User: The target is a bacterial DNA ligase: MTAHDEFFKFPSTPHIAWLAAGSPRADKVLDLDDAKAMLDGGVIVEEKVDGANLGISVDGSGGFCVQNRGTILGPGAHPQFQPLWGWLAAREERLRAALGTGLILFGEWCFAVHSIRYTRLPDWFLGFDVYDRTAGRFWSTRRRDALLEALGIEGVPRVGAGRFTMEGLVALLGSSGLTEGPLEGVYVRQEDEDWLLDRAKLVRGEFVQSIEEHWRTRKLEKNALAR
The starting binder is a nanobody, numbered sequentially along its chain: ELQLVESGGGLVQAGGSLTVSCAASGFTGNIIRMGWSRQAPGKERELVAAIFFGGNTYYADTVKGRFTISRDNAKNTLYLQMNSLKPEDTAMYYCAATLLYVSGNRFLVSHYWGQGTQVTVSG

The predicted pose of the binder on its target:
Amino acid sequence: MTAHDEFFKFPSTPHIAWLAAGSPRADKVLDLDDAKAMLDGGVIVEEKVDGANLGISVDGSGGFCVQNRGTILGPGAHPQFQPLWGWLAAREERLRAALGTGLILFGEWCFAVHSIRYTRLPDWFLGFDVYDRTAGRFWSTRRRDALLEALGIEGVPRVGAGRFTMEGLVALLGSSGLTEGPLEGVYVRQEDEDWLLDRAKLVRGEFVQSIEEHWRTRKLEKNALAR
Amino acid sequence: ELQLVESGGGLVQAGGSLTVSCAASGFTGNIIRMGWSRQAPGKERELVAAIFFGGNTYYADTVKGRFTISRDNAKNTLYLQMNSLKPEDTAMYYCAATLLYVSGNRFLVSHYWGQGTQVTVSG
């Protein structure tokens, strides 16, 4: 496999409902029946954190591979990633042992303010998924959380669990566990004991319209960790 | 058609209190969120407070601890109790509601706004 073929692009996550002004693209929002079936079947709901998506893996030589969206990060990456290398170095042995060559740990890198200023982050990296290359599937939160605990790595906040109406799901968008303000949105996870079965997102309409383009051209501004 | 009518605005001294209200009529059910936004002259409209289906609330940092949003579901009326008012709270206050509906085999929303009520804080 080439370097790109070893790269696993985190799949697009559809919206379970469209909460912004304007018309969504048809392929970006779940069909009504799929949305209802997911919510009625029982789900885990977690905070969608406003940062940079990272995937951490170990290559066949034992070196770290860090991916962001469609690229592999190197030392010259955007300044928001500068503290990442120290964060990885401090956890190198445990990450290498736990991930092997078969797992990718996905999380949100929250050092820089994007659209939401966070005031109570438990760490710069918040884990939200584990991809199992052998199975070609994502782990359940039960398995993910066991891995995160063994690594001493923080995960994204749990917002709710169970069966929901769409109205009930929207009601969960009220406040963040990571700041005094509103959360960006939530991820909705349908799982069995061992595996993620399906995932969707619900994003605040106000957040969608506050496009992050402006933050990329702004001076880097740092979020805050909890004491 | 959902209609939103605000009332209760007026002139008040700094440090004072005021309650604004918003009556919703015309279409009921499917309201998943109601809230208050405000706009001062020359500024962008900003979300002040919201209350969601199920009762969860949001407050902007600038009003937290001073403002209280509530809803009387029997009357379909939204309230904003504003205490410890400051001159920077001066703005046109708009009631907003978000309805969940289905179109094109998808869950979508429509947003509705009232005409606004002026709050002026002097001193």
All structures and binding effects discussed here are inferred by computation, not measured.

Does p.Thr57Arg compromise binding relative to the starting nanobody?

Expert: Yes, it is predicted to weaken binding. The replacement puts a long, positively charged side chain in place of a small polar one in CDR2. Neither version has a reliable modelled position on the target, so contacts cannot explain the loss. The start remains the parent sequence, on which the next variant is built.

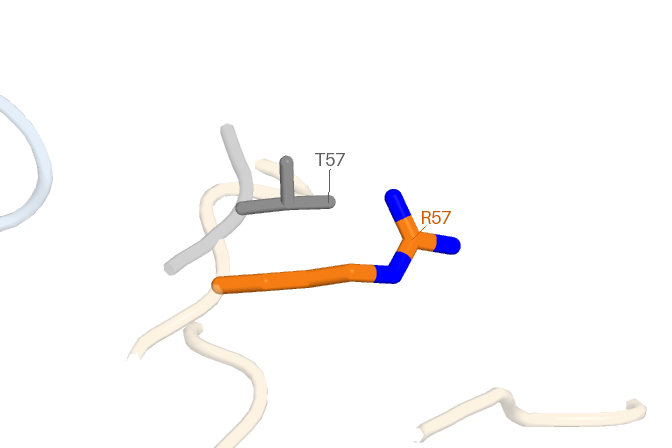
In this view of p.Thr57Arg, the old side chain is gray and the new one orange; target residues, blue in close-ups, are too distant to appear. The close-ups each come from a single predicted structure, whose polar contacts are dashed; the text counts only contacts that most of the models share.

User: If p.Phe53Gly were made, would binding suffer?

Expert: Yes, predicted binding would suffer. This CDR2 replacement removes an aromatic ring and allows the backbone more freedom, but with the binding arrangement still uncertain, no particular contact can be blamed. The parent sequence keeps Phe53.

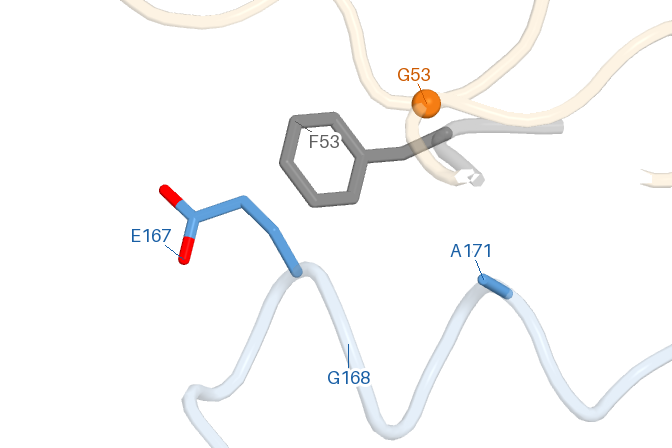
The replacement p.Phe53Gly is shown with target Glu167, Gly168 and Ala171.

User: Say whether p.Phe53Tyr+p.Arg106Lys hurts or helps binding.

Expert: Neither: computed binding is about the same. Both replacements are conservative, adding a hydroxyl to the CDR2 ring and exchanging one positive side chain for another in CDR3. There is still no trustworthy placement from which to read contacts, and the variant is set aside.

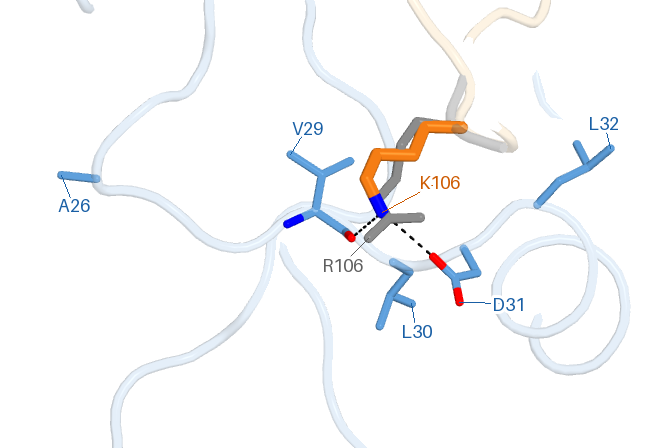
The replacement p.Arg106Lys is shown with target Ala26, Val29, Leu30, Asp31 and Leu32.

User: Does p.Val109Ala compromise binding relative to the parent sequence?

Expert: No, it is a predicted improvement, and the nanobody now takes up a well-defined position. In CDR3, Ala109 forms a backbone-to-backbone hydrogen bond with target Trp18 and rests against target Leu19. Such a bond needs the two main chains to come close, which a methyl group plausibly allows more easily than branched valine. Ala109 enters the parent sequence.

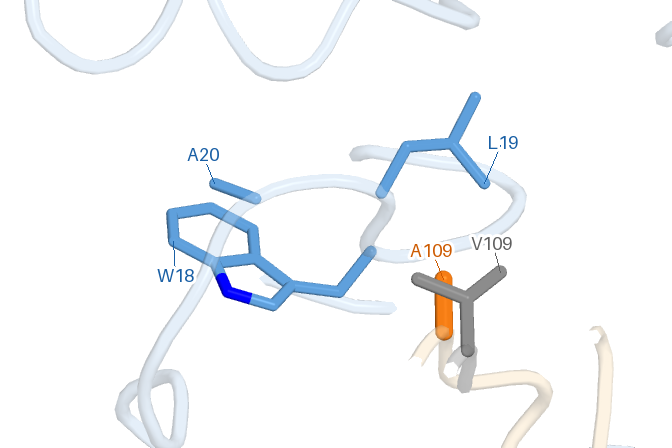
The replacement p.Val109Ala is shown with target Trp18, Leu19 and Ala20.

User: If p.Phe52Asp+p.Arg106Lys were made, would binding suffer?

Expert: No, binding is expected to improve. In CDR2, Phe52 lies against target Leu173 and Gly174, whereas Asp52 only grazes target Ala171 and Leu173. In CDR3, Arg106 hydrogen-bonds to the backbone of target Ala26 and touches target Val29. Lys106 keeps that touch, moves the hydrogen bond to the Val29 backbone and adds a salt bridge with target Asp31.

The new charge pair may outweigh the lost aromatic contact, but the two replacements' effects cannot be separated. Both are carried forward.

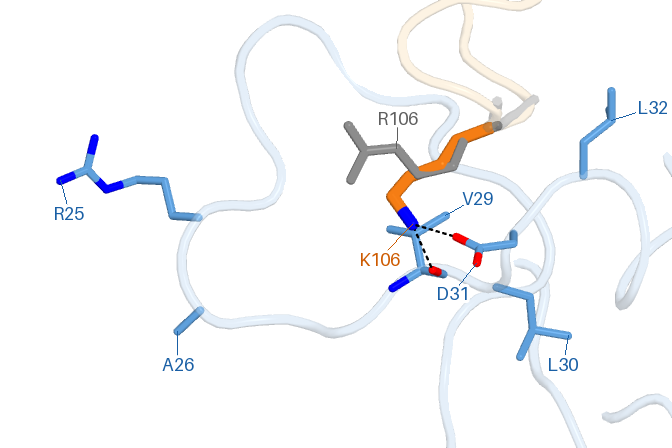
The replacement p.Arg106Lys appears among target residues including Ala26, Val29 and Asp31.

User: Say whether p.Asn30Arg hurts or helps.

Expert: Neither, according to the prediction. Asn30 in CDR1 touches target Glu167 and hydrogen-bonds to it. Arg30 keeps the contact but loses the bond, and forms no salt bridge despite its opposite charge. Complementary charges need suitable geometry as well as proximity. The parent sequence keeps Asn30.

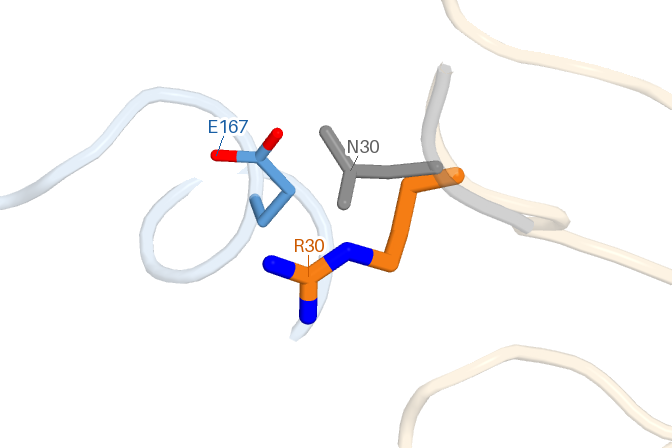
The replacement p.Asn30Arg is shown beside target Glu167.

User: Does p.Arg33Leu compromise binding?

Expert: Yes, it compromises predicted binding. Arg33 in CDR1 forms a salt bridge with target Glu206, while Leu33 leans on target Phe207 instead. Binder Asn56 and Ala96 also gain contacts, with target Gly174 and Phe207 respectively. The added packing apparently does not repay the loss of the charge pair, and Arg33 stays.

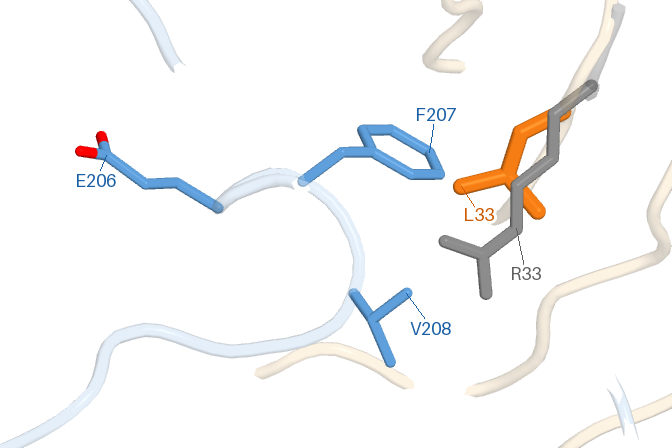
The replacement p.Arg33Leu is shown with target Glu206, Phe207 and Val208.

User: If p.Ala109Ile were made, would binding suffer?

Expert: Yes, predicted binding would suffer greatly. Binder Ala109 pairs with the backbone of target Trp18 and touches target Leu19, but with Ile109 the nanobody can no longer be placed reliably. Isoleucine, like the original valine, branches right next to the backbone, and both leave the complex uncertain. This suggests there is too little room here for such side chains. Ala109 is retained.

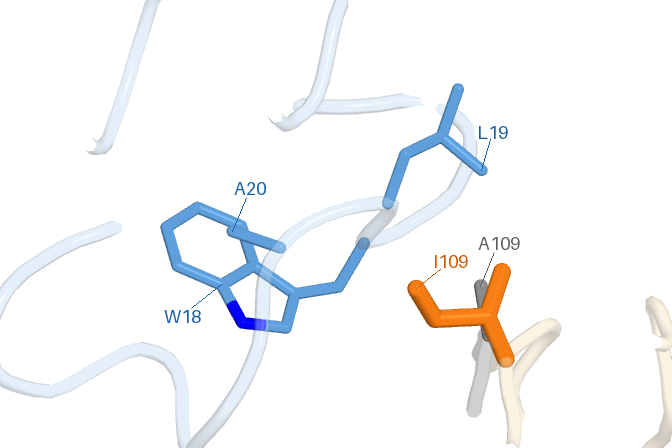
The replacement p.Ala109Ile is shown with target Trp18, Leu19 and Ala20.

User: Say whether p.Lys106Ile+p.Phe107Gln hurts or helps.

Expert: It hurts predicted binding badly. In CDR3, Ile106 still touches target Val29, but lacks lysine's hydrogen bond to that residue and its salt bridge with target Asp31. Binder Phe107 nestles among target Ala17, Leu32, Ala35, Lys36 and Met166. Of these, Gln107 reaches only Ala17 and Met166, although the backbone bond to target Trp18 survives.

Both the lost polar bonds and the poorer filling of a largely nonpolar pocket could contribute. Neither replacement is kept.

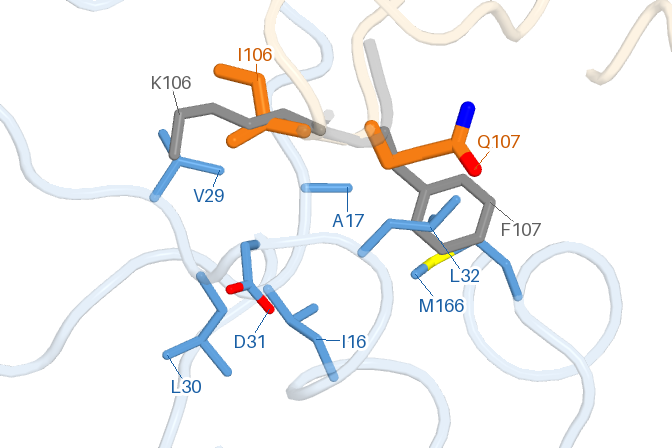
The variant p.Lys106Ile+p.Phe107Gln appears with target residues including Ala17, Val29, Asp31, Leu32 and Met166.

User: Does p.Asn105Ser+p.Phe107Tyr compromise binding relative to the parent sequence?

Expert: No, the two match in predicted binding. In CDR3, Ser105 makes the same main-chain hydrogen bond with target Leu32 as Asn105, a bond that uses neither side chain. Tyr107 preserves phenylalanine's pocket contacts and its backbone bond with target Trp18, so the pocket seems to accept either ring. The parent sequence is unchanged.

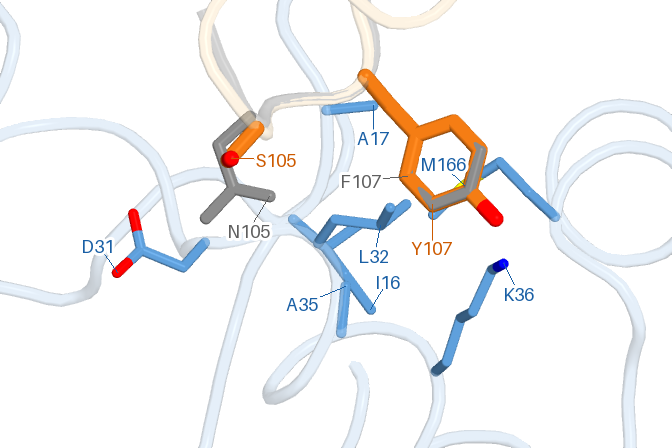
The variant p.Asn105Ser+p.Phe107Tyr appears with target residues including Ala17, Leu32, Ala35, Lys36 and Met166.

User: If p.Asn30Ser were made, would binding suffer?

Expert: No, modelled binding would actually improve. Like asparagine, Ser30 in CDR1 touches target Glu167 and hydrogen-bonds to it, so the contacts alone do not explain the gain. A compact hydroxyl side chain may simply meet the carboxylate more comfortably. Ser30 joins the parent sequence.

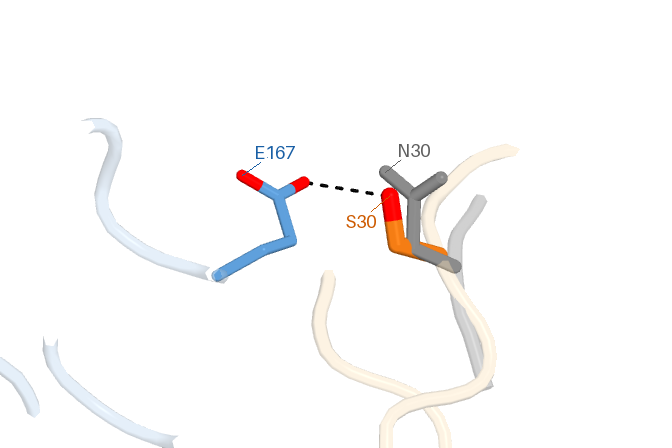
The replacement p.Asn30Ser is shown beside target Glu167.

User: Say whether p.Ile32His+p.Phe107Trp hurts or helps.

Expert: It hurts, and the predicted loss is large. In CDR1, His32 meets target Val170 as Ile32 does, though with a more polar side chain. In CDR3, Trp107 retains the backbone bond to target Trp18 and contacts with target Ala17, Leu32 and Met166, but loses Ala35 and Lys36. Elsewhere, binder Phe53 parts from target Glu167, while binder Asn56 reaches target Gly174.

The larger ring may fit the pocket poorly and shift the nanobody, but histidine could share the blame. Both replacements are dropped.

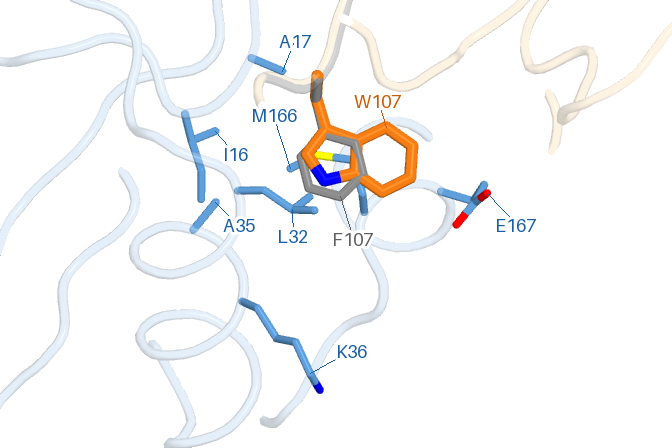
The replacement p.Phe107Trp appears with target residues including Ala17, Leu32, Ala35, Lys36 and Met166.

User: Does p.Ser30Asp compromise binding?

Expert: Yes, binding is predicted to weaken. Binder Asp30 still touches target Glu167, but serine's hydrogen bond gives way to a close approach of two negative charges. Repulsion is the likely cause, and new contacts from binder Ile32 to target Leu19, and from binder Arg33 and Ala50 to target Phe207, do not make up for the change. Ser30 stays.

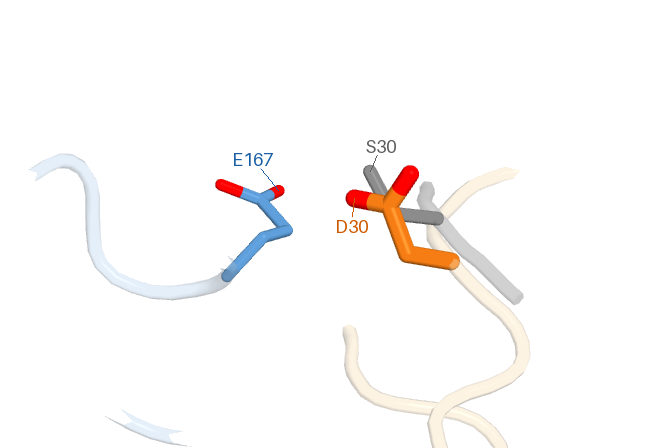
The replacement p.Ser30Asp is shown beside target Glu167.

User: If p.Phe53Ile+p.Leu108Val were made, would binding suffer?

Expert: No, computed binding would improve greatly. In CDR2, Phe53 rests only on target Glu167, whereas Ile53 fits against Glu167, Val170 and Ala171 along one face of a target helix. In CDR3, Leu108 contacts target Pro24, while the shorter Val108 merely brushes target Trp18. Binder Arg33 also gains packing against target Glu206.

A branched aliphatic side chain plausibly suits that helix better than a flat ring, although neither replacement is tested alone. Both enter the parent sequence.

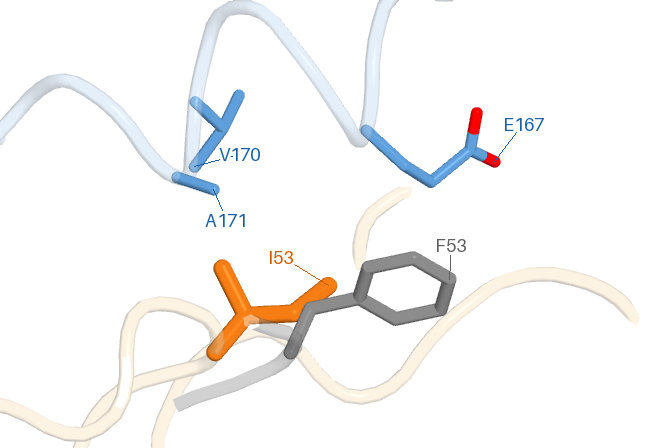
The replacement p.Phe53Ile is shown with target Glu167, Val170 and Ala171.

User: Say whether p.Met34Ser+p.Gly54Asn hurts or helps.

Expert: It hurts predicted binding. In CDR2, Gly54 hardly reaches target Ala171, while Asn54 lies against it and hydrogen-bonds to its backbone. Position 34 in CDR1 makes no lasting target contact as either residue, so the contacts do not account for the loss.

Methionine here usually points into a nanobody's core, and glycine eases tight turns, so either replacement might disturb a loop's shape. Neither is carried forward.

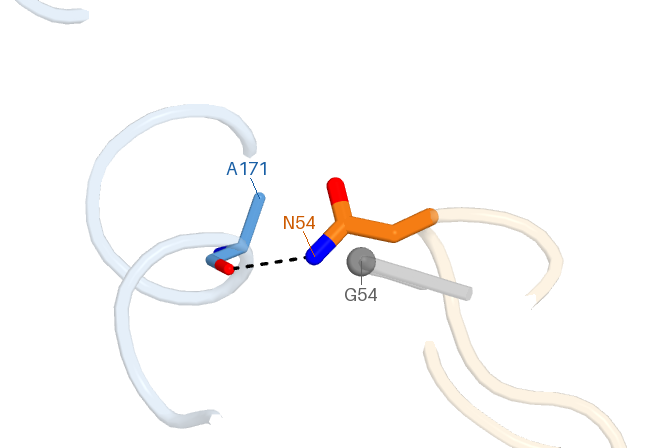
The replacement p.Gly54Asn is shown beside target Ala171.

User: Does p.Leu100Ser+p.Phe107Asn compromise binding relative to the parent sequence?

Expert: Yes, it is predicted to compromise binding severely. In the parent sequence's CDR3, Leu100 sits against target Met166 and Glu167, and Phe107 fills the neighboring pocket while bonding to the backbone of target Trp18. With small polar residues at both positions, no dependable complex emerges. Loss of hydrophobic anchoring is a likely reason, though each replacement's share is unknown. Leu100 and Phe107 remain.

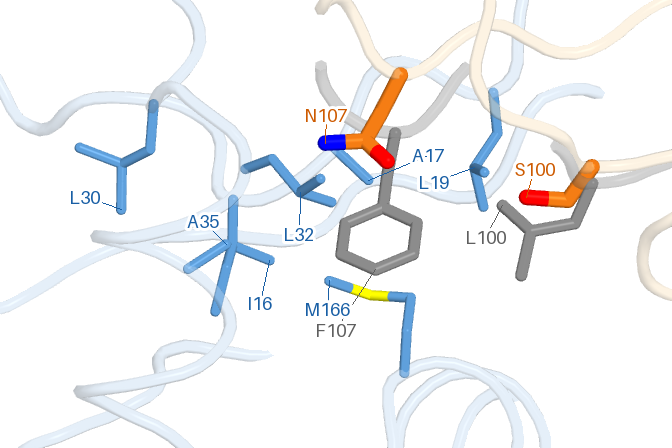
The variant p.Leu100Ser+p.Phe107Asn is overlaid on the parent sequence's pose, with target residues including Ala17, Leu19, Leu32, Ala35 and Met166.

User: Which design comes out best overall?

Expert: It is the one carrying p.Asn30Ser+p.Phe52Asp+p.Phe53Ile+p.Arg106Lys+p.Leu108Val+p.Val109Ala. It is predicted to bind far better than the start, and its interface is modelled with confidence.

Its sequence is: ELQLVESGGGLVQAGGSLTVSCAASGFTGSIIRMGWSRQAPGKERELVAAIDIGGNTYYADTVKGRFTISRDNAKNTLYLQMNSLKPEDTAMYYCAATLLYVSGNKFVASHYWGQGTQVTVSG

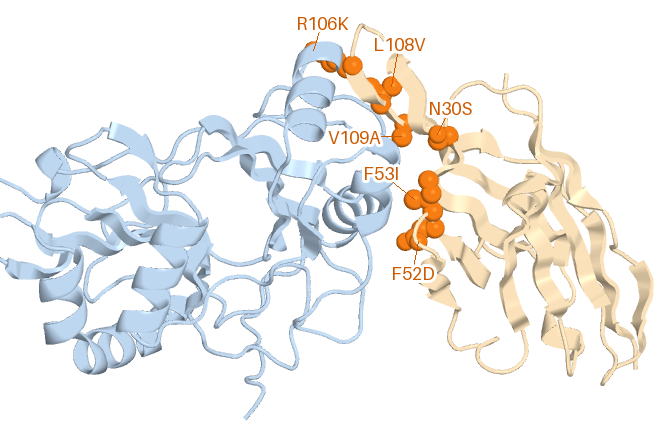
The whole final complex shows the target in pale blue and the binder in pale orange, with side chains that differ from the start as orange spheres.

User: What does this target want from a binder?

Expert: The predictions favor a CDR3 that lies close enough for backbone pairing, from binder positions 107 and 109 to target Trp18 and from binder position 105 to target Leu32. That goes with a small alanine at 109, and with phenylalanine or tyrosine at 107 in the pocket formed by target Ala17, Leu32, Ala35, Lys36 and Met166. Binder Leu100 and Val102 add nonpolar contact nearby. Binder Lys106 hydrogen-bonds to the backbone of target Val29, though its salt bridge with target Asp31 does not appear in the final model.

Along the target helix bearing Glu167, Val170 and Ala171, the favored binder offers a small, neutral hydrogen-bond donor, Ser30, and the aliphatic Ile32 and Ile53. Its Arg33 supplies a positive partner for target Glu206.

The predictions argue against valine or isoleucine at binder position 109, a negative charge at 30 and trading the charge at 33 for leucine. Less directly, since the evidence comes from paired replacements, they also discourage amide side chains or tryptophan at 107, serine in place of Leu100, isoleucine in place of Lys106, and changing Met34 and Gly54, which may support the loops.